# Designing a nanobody against a Paenibacillus DUF2533 family protein

Target, the DUF2533 family protein (possibly one domain of it): MNVHEAITKHTQKQHAHLERFMELENERELAIEQAVALCAAGLPFNVEPINAATARINSHAQKGISPTRVFVTEEMLREFAKSKR

Starting nanobody, numbered sequentially: QVQLVESGGGLVQAGGSLRLSCAASGNIFRIVFAGWYRQTPGSQRELVATINLQNENKAGNTNYVDSVKGRFTISGDNAKNTVYLQMSSLKPEDTAVYYCNLLLTDRLGIRSRFYWGQGTQVTVSS

Every structure and binding verdict here comes from computation rather than experiment.

## The CDR1 and CDR2 loops

Is the nanobody's F33->L mutant better than, worse than or tied with the starting design?

Prediction: Better. In CDR1, F33 packs on target L18, I65, S66 and P67. Leucine keeps L18 and P67 and trades the others for F21, while binder L47 and T50 gain contacts with target Q14 and L18, respectively. The smaller side chain may fit this hydrophobic patch more comfortably, although some CDR3 packing is lost. This mutant becomes the current lead.

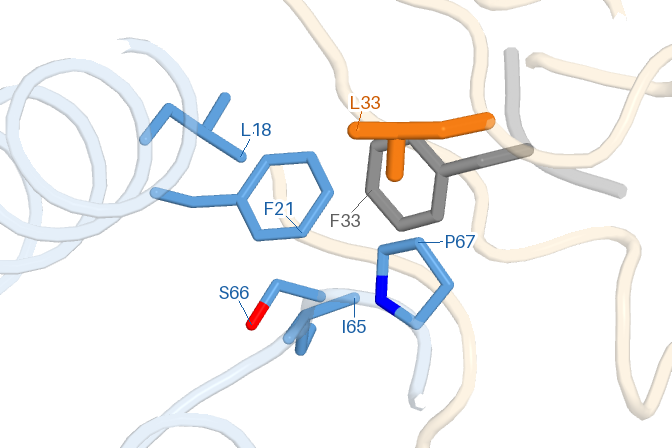
F33->L, with the old side chain gray, the new one orange, and target L18, F21, I65, S66 and P67 blue. In every panel, a dashed line is a polar contact in that particular model; the text goes by what most predictions agree on, which may be fewer bonds.

Does Q54->S sacrifice predicted binding strength?

Prediction: Yes, strength drops. Q54 in CDR2 rests on target P67 and hydrogen-bonds to the backbone of T68. Serine keeps the packing but loses the bond, probably because it is too short. The lead stands.

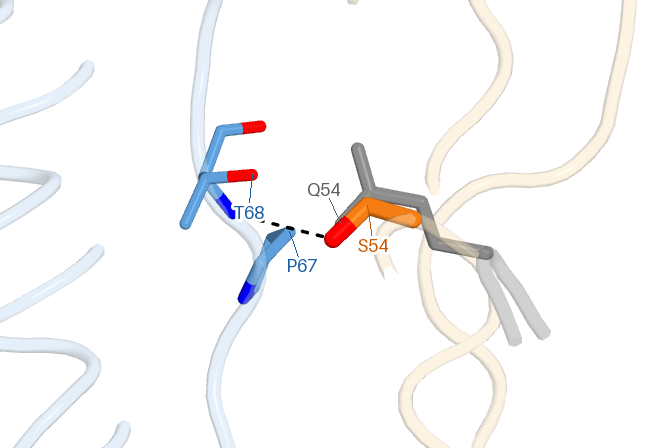
Q54->S beside target P67 and T68.

## CDR3 and its neighbors

Is modelled binding lost with S112->R?

Prediction: Yes, it declines sharply. S112 in CDR3 hydrogen-bonds to target E25 and, through its backbone, to E29. Arginine forms a salt bridge with E25 and bonds to the target's T68 backbone, but also presses against positively charged R69. Repulsion and crowding likely outweigh the gains, and the mutation is dropped.

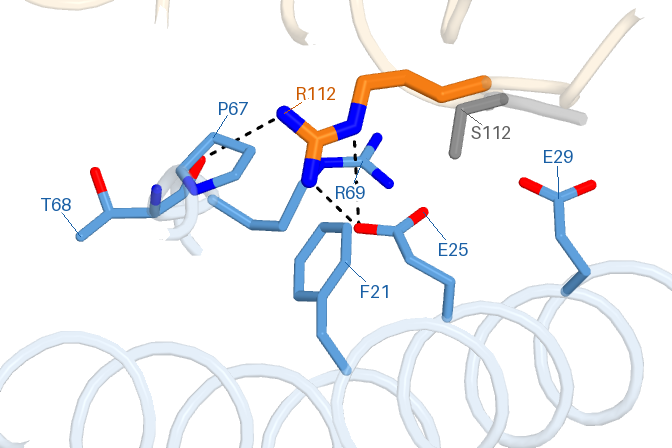
S112->R among target F21, E25, E29, P67, T68 and R69.

A colleague expects N52->Q + L103->R to bind more poorly than the current lead. Do you agree?

Prediction: Yes, far more poorly, and no reliable pose emerges. In the lead, N52 in CDR2 bonds to the backbone of target S66, and L103 in CDR3 packs on target F21. Glutamine could overshoot that bond, and arginine could bring charge near target R69, but their effects cannot be separated. Neither is kept.

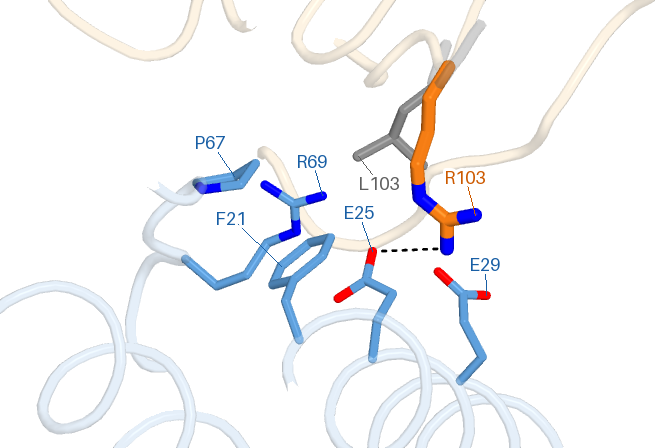
L103->R with target F21, E25, E29, P67 and R69.

Would one anticipate weaker binding from S112->A?

Prediction: No, better binding is anticipated. Alanine gives up the hydrogen bond to target E25 and keeps the backbone bond to E29. The contacts alone do not explain the gain, but given the arginine result, this position seems to value small size over polar bonding. This mutant is now the lead.

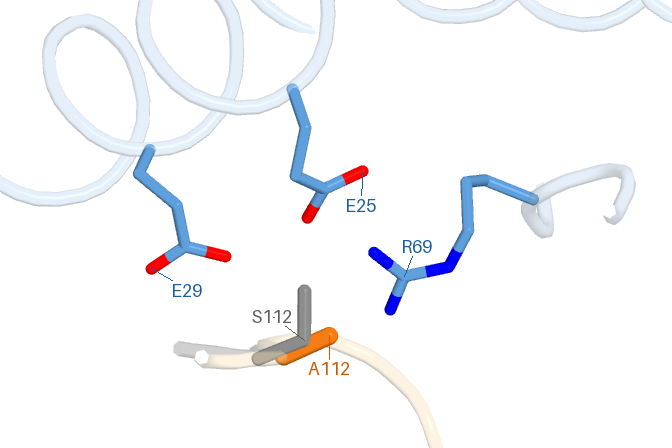
S112->A near target E25, E29 and R69.

Which tag suits L103->I: better, worse or tie?

Prediction: Worse. Both side chains pack on target F21, and the mutant even adds contacts from binder V32 to target P67 and binder L108 to target E79. These do not account for the decline, though isoleucine's branching next to the backbone may fit less well. Leucine stays.

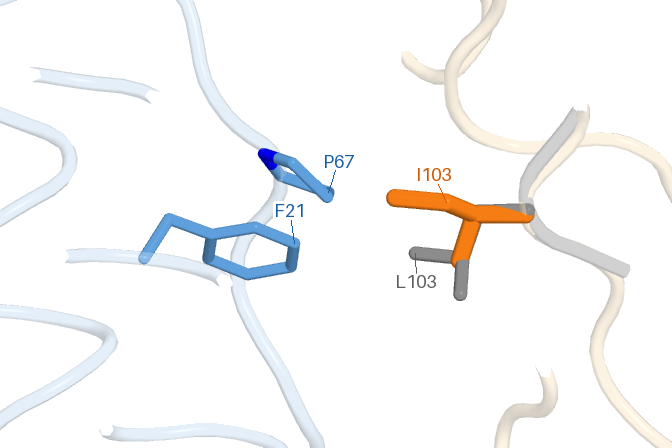
L103->I beside target F21 and P67.

Does I110->A cost any predicted strength?

Prediction: Yes, a great deal, and the complex cannot be modelled with confidence. I110 in CDR3 packs on target M76 and F80 while its backbone bonds to R28 and R69. Alanine could in principle make those bonds, so the larger hydrophobic side chain probably anchors the loop. I110 is retained.

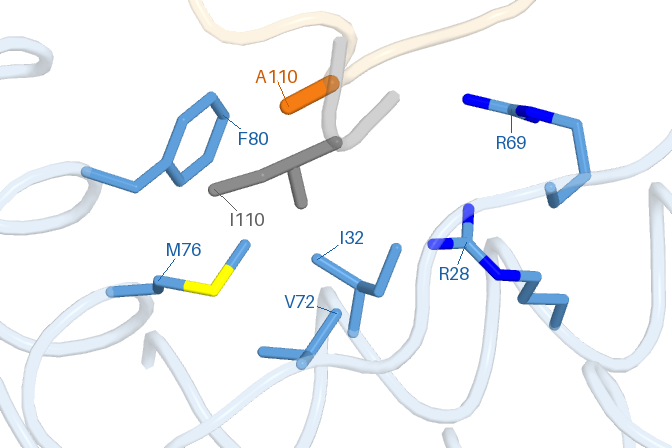
I110->A, laid onto the earlier design's pose, with target R28, I32, R69, V72, M76 and F80.

Does computed binding fall with N52->H + T105->E?

Prediction: Yes, steeply. Histidine packs on target I65, S66 and P67 but loses asparagine's bond to the S66 backbone. In CDR3, T105 only grazes target R69, whereas glutamate forms a salt bridge with it. Binder Y37, L47 and Q54 also lose contacts. The new bridge does not compensate, but neither mutation can be blamed alone, and both are discarded.

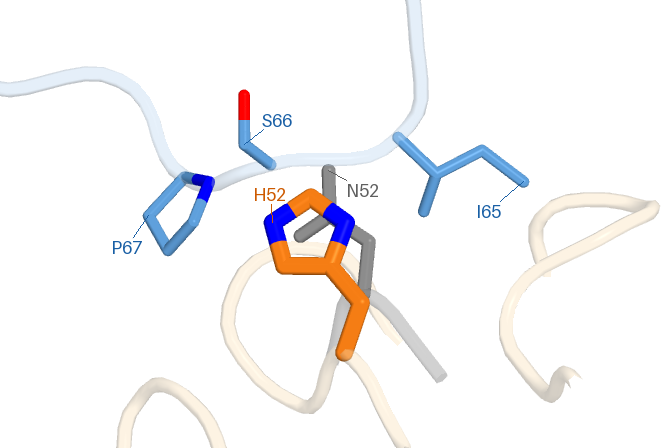
N52->H against target I65, S66 and P67.

Is a colleague right to predict that L103->S binds less well than the current lead?

Prediction: Yes, much less well. Serine abandons target F21 and hydrogen-bonds to R69, which loses its bonds to the backbone of binder G109 and I110. A small polar group here seems both to sacrifice hydrophobic packing and to disturb the loop's hold on R69. The lead is unchanged.

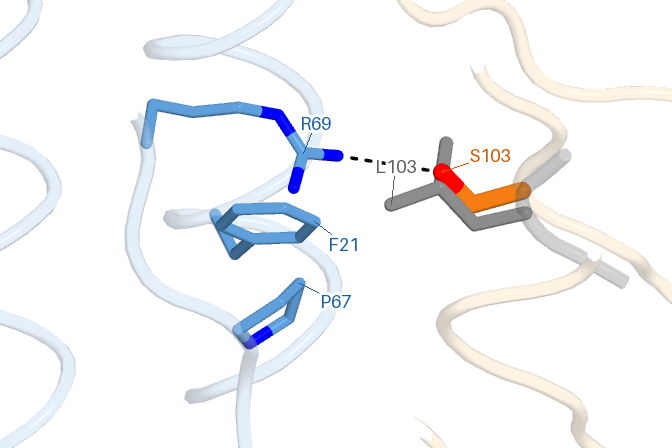
L103->S with target F21, P67 and R69.

## Around target F21 and P67

Should one expect L33->I + L103->P to weaken binding?

Prediction: Yes, severely, with no trustworthy pose. Both leucines pack on target F21 in the lead, and L33 also touches P67. Isoleucine changes the shape of one contact, while proline restricts the CDR3 backbone at the other. Either could be responsible, and neither is carried forward.

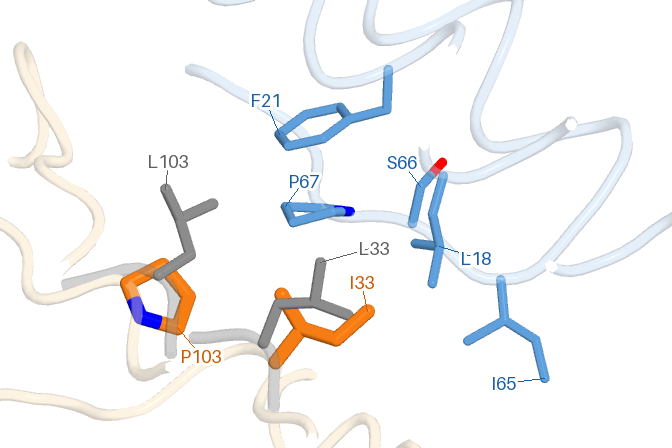
L33->I + L103->P with target L18, F21, I65, S66 and P67.

How does N52->D + L103->I compare with the current lead: better, worse or tied?

Prediction: Worse. Aspartate lacks asparagine's side-chain hydrogen-bond donor, loses the bond to target S66 and merely brushes I65. I103 packs on target F21 and P67, while binder L33 shifts from F21 toward I65 and S66. L103->I is already unfavorable alone, so aspartate's share is unclear. The pair is dropped.

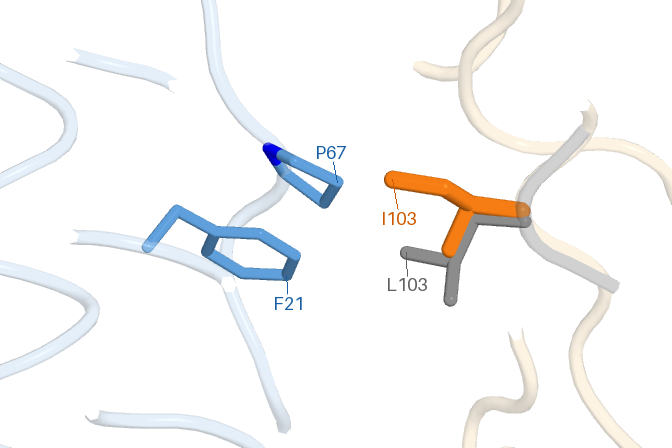
L103->I, in the double mutant, beside target F21 and P67.

Does L33->V give up modelled affinity?

Prediction: Yes, a large amount. Valine keeps target P67 but no longer reaches F21. In the framework, Y37 loses target H15, and L47 loses Q14 and L18. With phenylalanine also trailing leucine, position 33 appears to need an intermediate size. L33 remains.

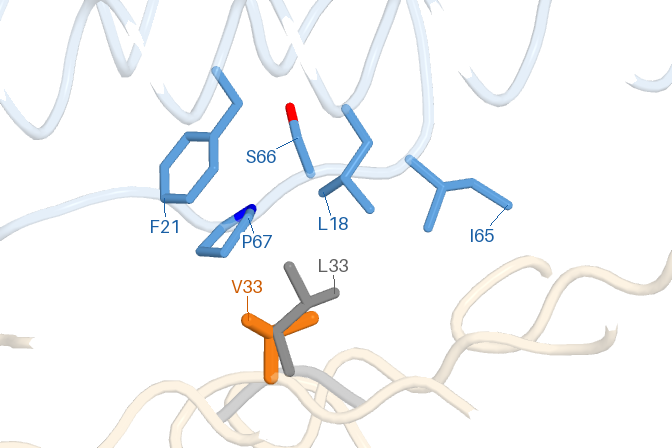
L33->V among target L18, F21, I65, S66 and P67.

## CDR3 and the hydrophobic patches

Is predicted binding lost with L103->M + R111->G?

Prediction: No, it is gained. Flexible methionine keeps target F21 and extends to E25 and R69. Glycine preserves the backbone bond from position 111 to target R69, but gives up arginine's salt bridges to E29 and E33 and its packing on E29, I32 and F80. It also removes a positive charge near target K84, and binder D106 and L108 regain contacts with target F80 and E79, respectively. Fuller packing, less repulsion or a freer loop could each help, so the credit goes to the pair. This mutant becomes the lead.

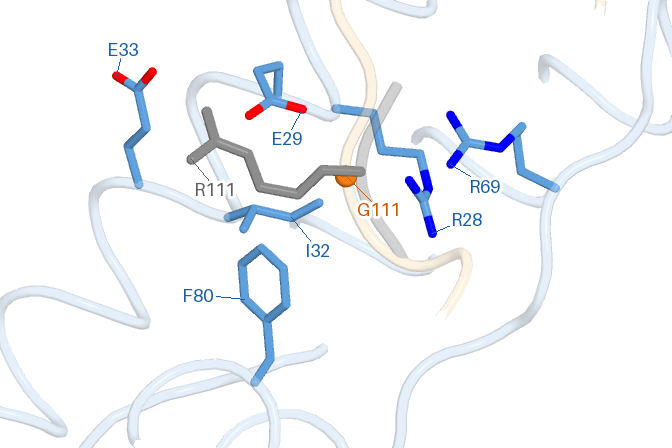
R111->G with target R28, E29, I32, E33, R69 and F80.

My colleague expects N101->K + L108->V to bind more weakly than the current lead. What is your view?

Prediction: Much more weakly. Both positions lie in CDR3. Lysine, like asparagine, hardly meets target M22, while valine keeps F80 but loses leucine's contact with E79. Binder Y37 and L47 also lose packing on the target's Q14, H15 and L18 patch. The binder may sit differently, though which mutation causes this is unresolved. Neither is kept.

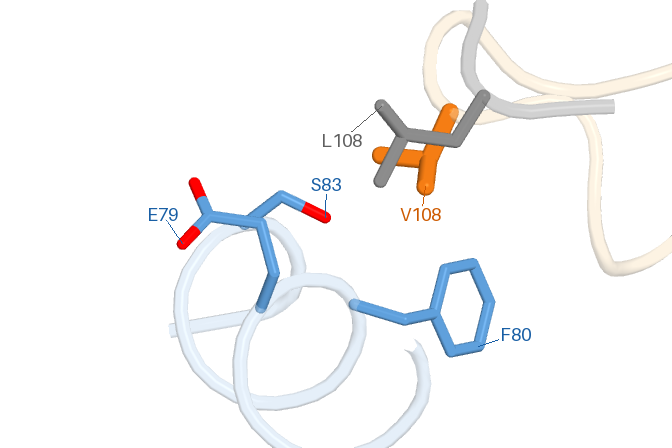
L108->V near target E79, F80 and S83.

Would one anticipate poorer binding with L33->R?

Prediction: Yes, far poorer, and the binder's placement becomes uncertain. Leucine packs between target F21 and P67, a nonpolar setting that probably cannot accommodate a long, charged side chain. The lead stands.

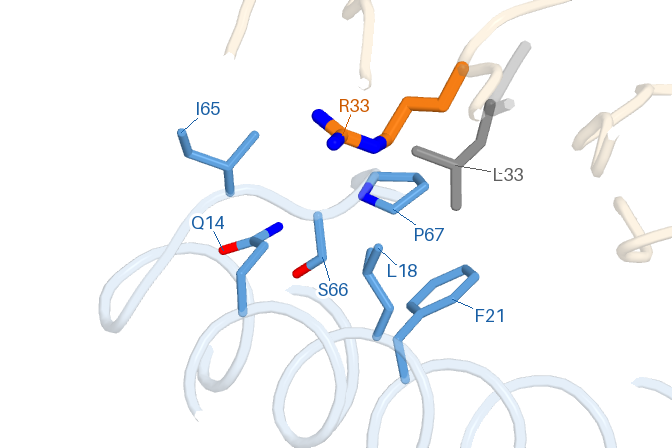
L33->R with target Q14, L18, F21, I65, S66 and P67.

Which label fits D106->A: better, worse or tie?

Prediction: Worse, by a wide margin. Both side chains touch target F80, so the local contact offers no explanation. Farther away, binder Y37 loses target H15 and binder N52 loses its bond to target S66. Aspartate may help hold the CDR3 shape that seats the whole binder. It is retained.

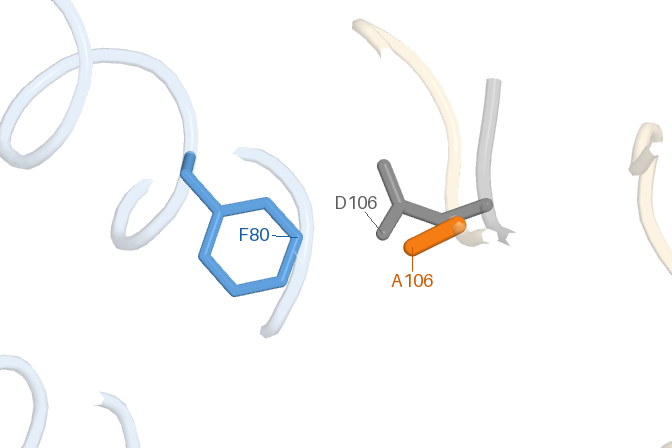
D106->A beside target F80.

Does L108->W sacrifice computed binding strength?

Prediction: No, strength is about the same. Tryptophan keeps target F80 and swaps E79 for S83, while binder I110 adds packing on target I32. This spot seems to have room for bulk without rewarding it, so leucine stays.

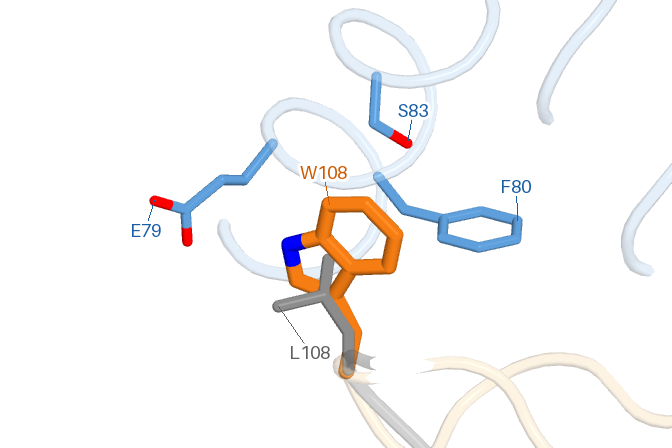
L108->W near target E79, F80 and S83.

## What this target wants

The best design carries F33->L + L103->M + R111->G + S112->A. It is predicted to bind far better than the starting nanobody, with a confidently modelled interface.

Final sequence: QVQLVESGGGLVQAGGSLRLSCAASGNIFRIVLAGWYRQTPGSQRELVATINLQNENKAGNTNYVDSVKGRFTISGDNAKNTVYLQMSSLKPEDTAVYYCNLMLTDRLGIGARFYWGQGTQVTVSS

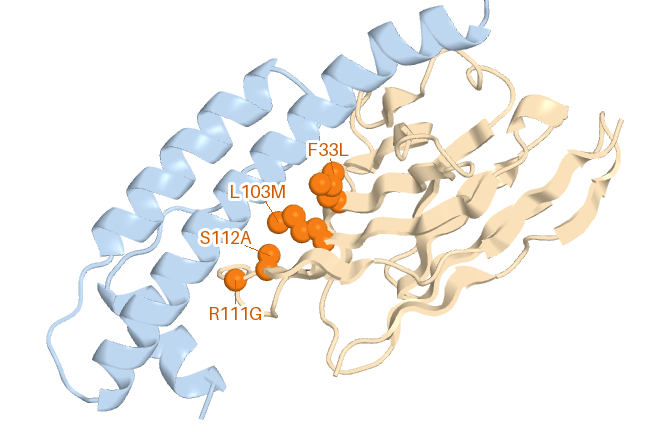
The final complex, with the target pale blue, the binder pale orange and the side chains that differ from the start as orange spheres.

The predictions favor hydrophobic side chains of the right shape around target F21 and P67: leucine at binder position 33, and methionine at 103, tested only together with glycine at 111. At target M76 and F80, they favor keeping I110, with D106 nearby and either leucine or tryptophan at 108.

The polar contacts they favor mostly involve backbone. Binder N52 and Q54 bond to the main chain of target S66 and T68, while the main chain of binder residues 109 to 112 holds target R28, E29 and R69, with alanine preferred at 112. Framework Y37 and L47 cover the target's Q14, H15 and L18 patch, and several weaker mutants lose contact there.

The predictions argue against valine or arginine at 33, isoleucine or serine at 103, arginine at 112, and shortening Q54, D106 or I110. They also discourage chasing salt bridges: both mutants that add one fare much worse, while the mutant that gives up two improves.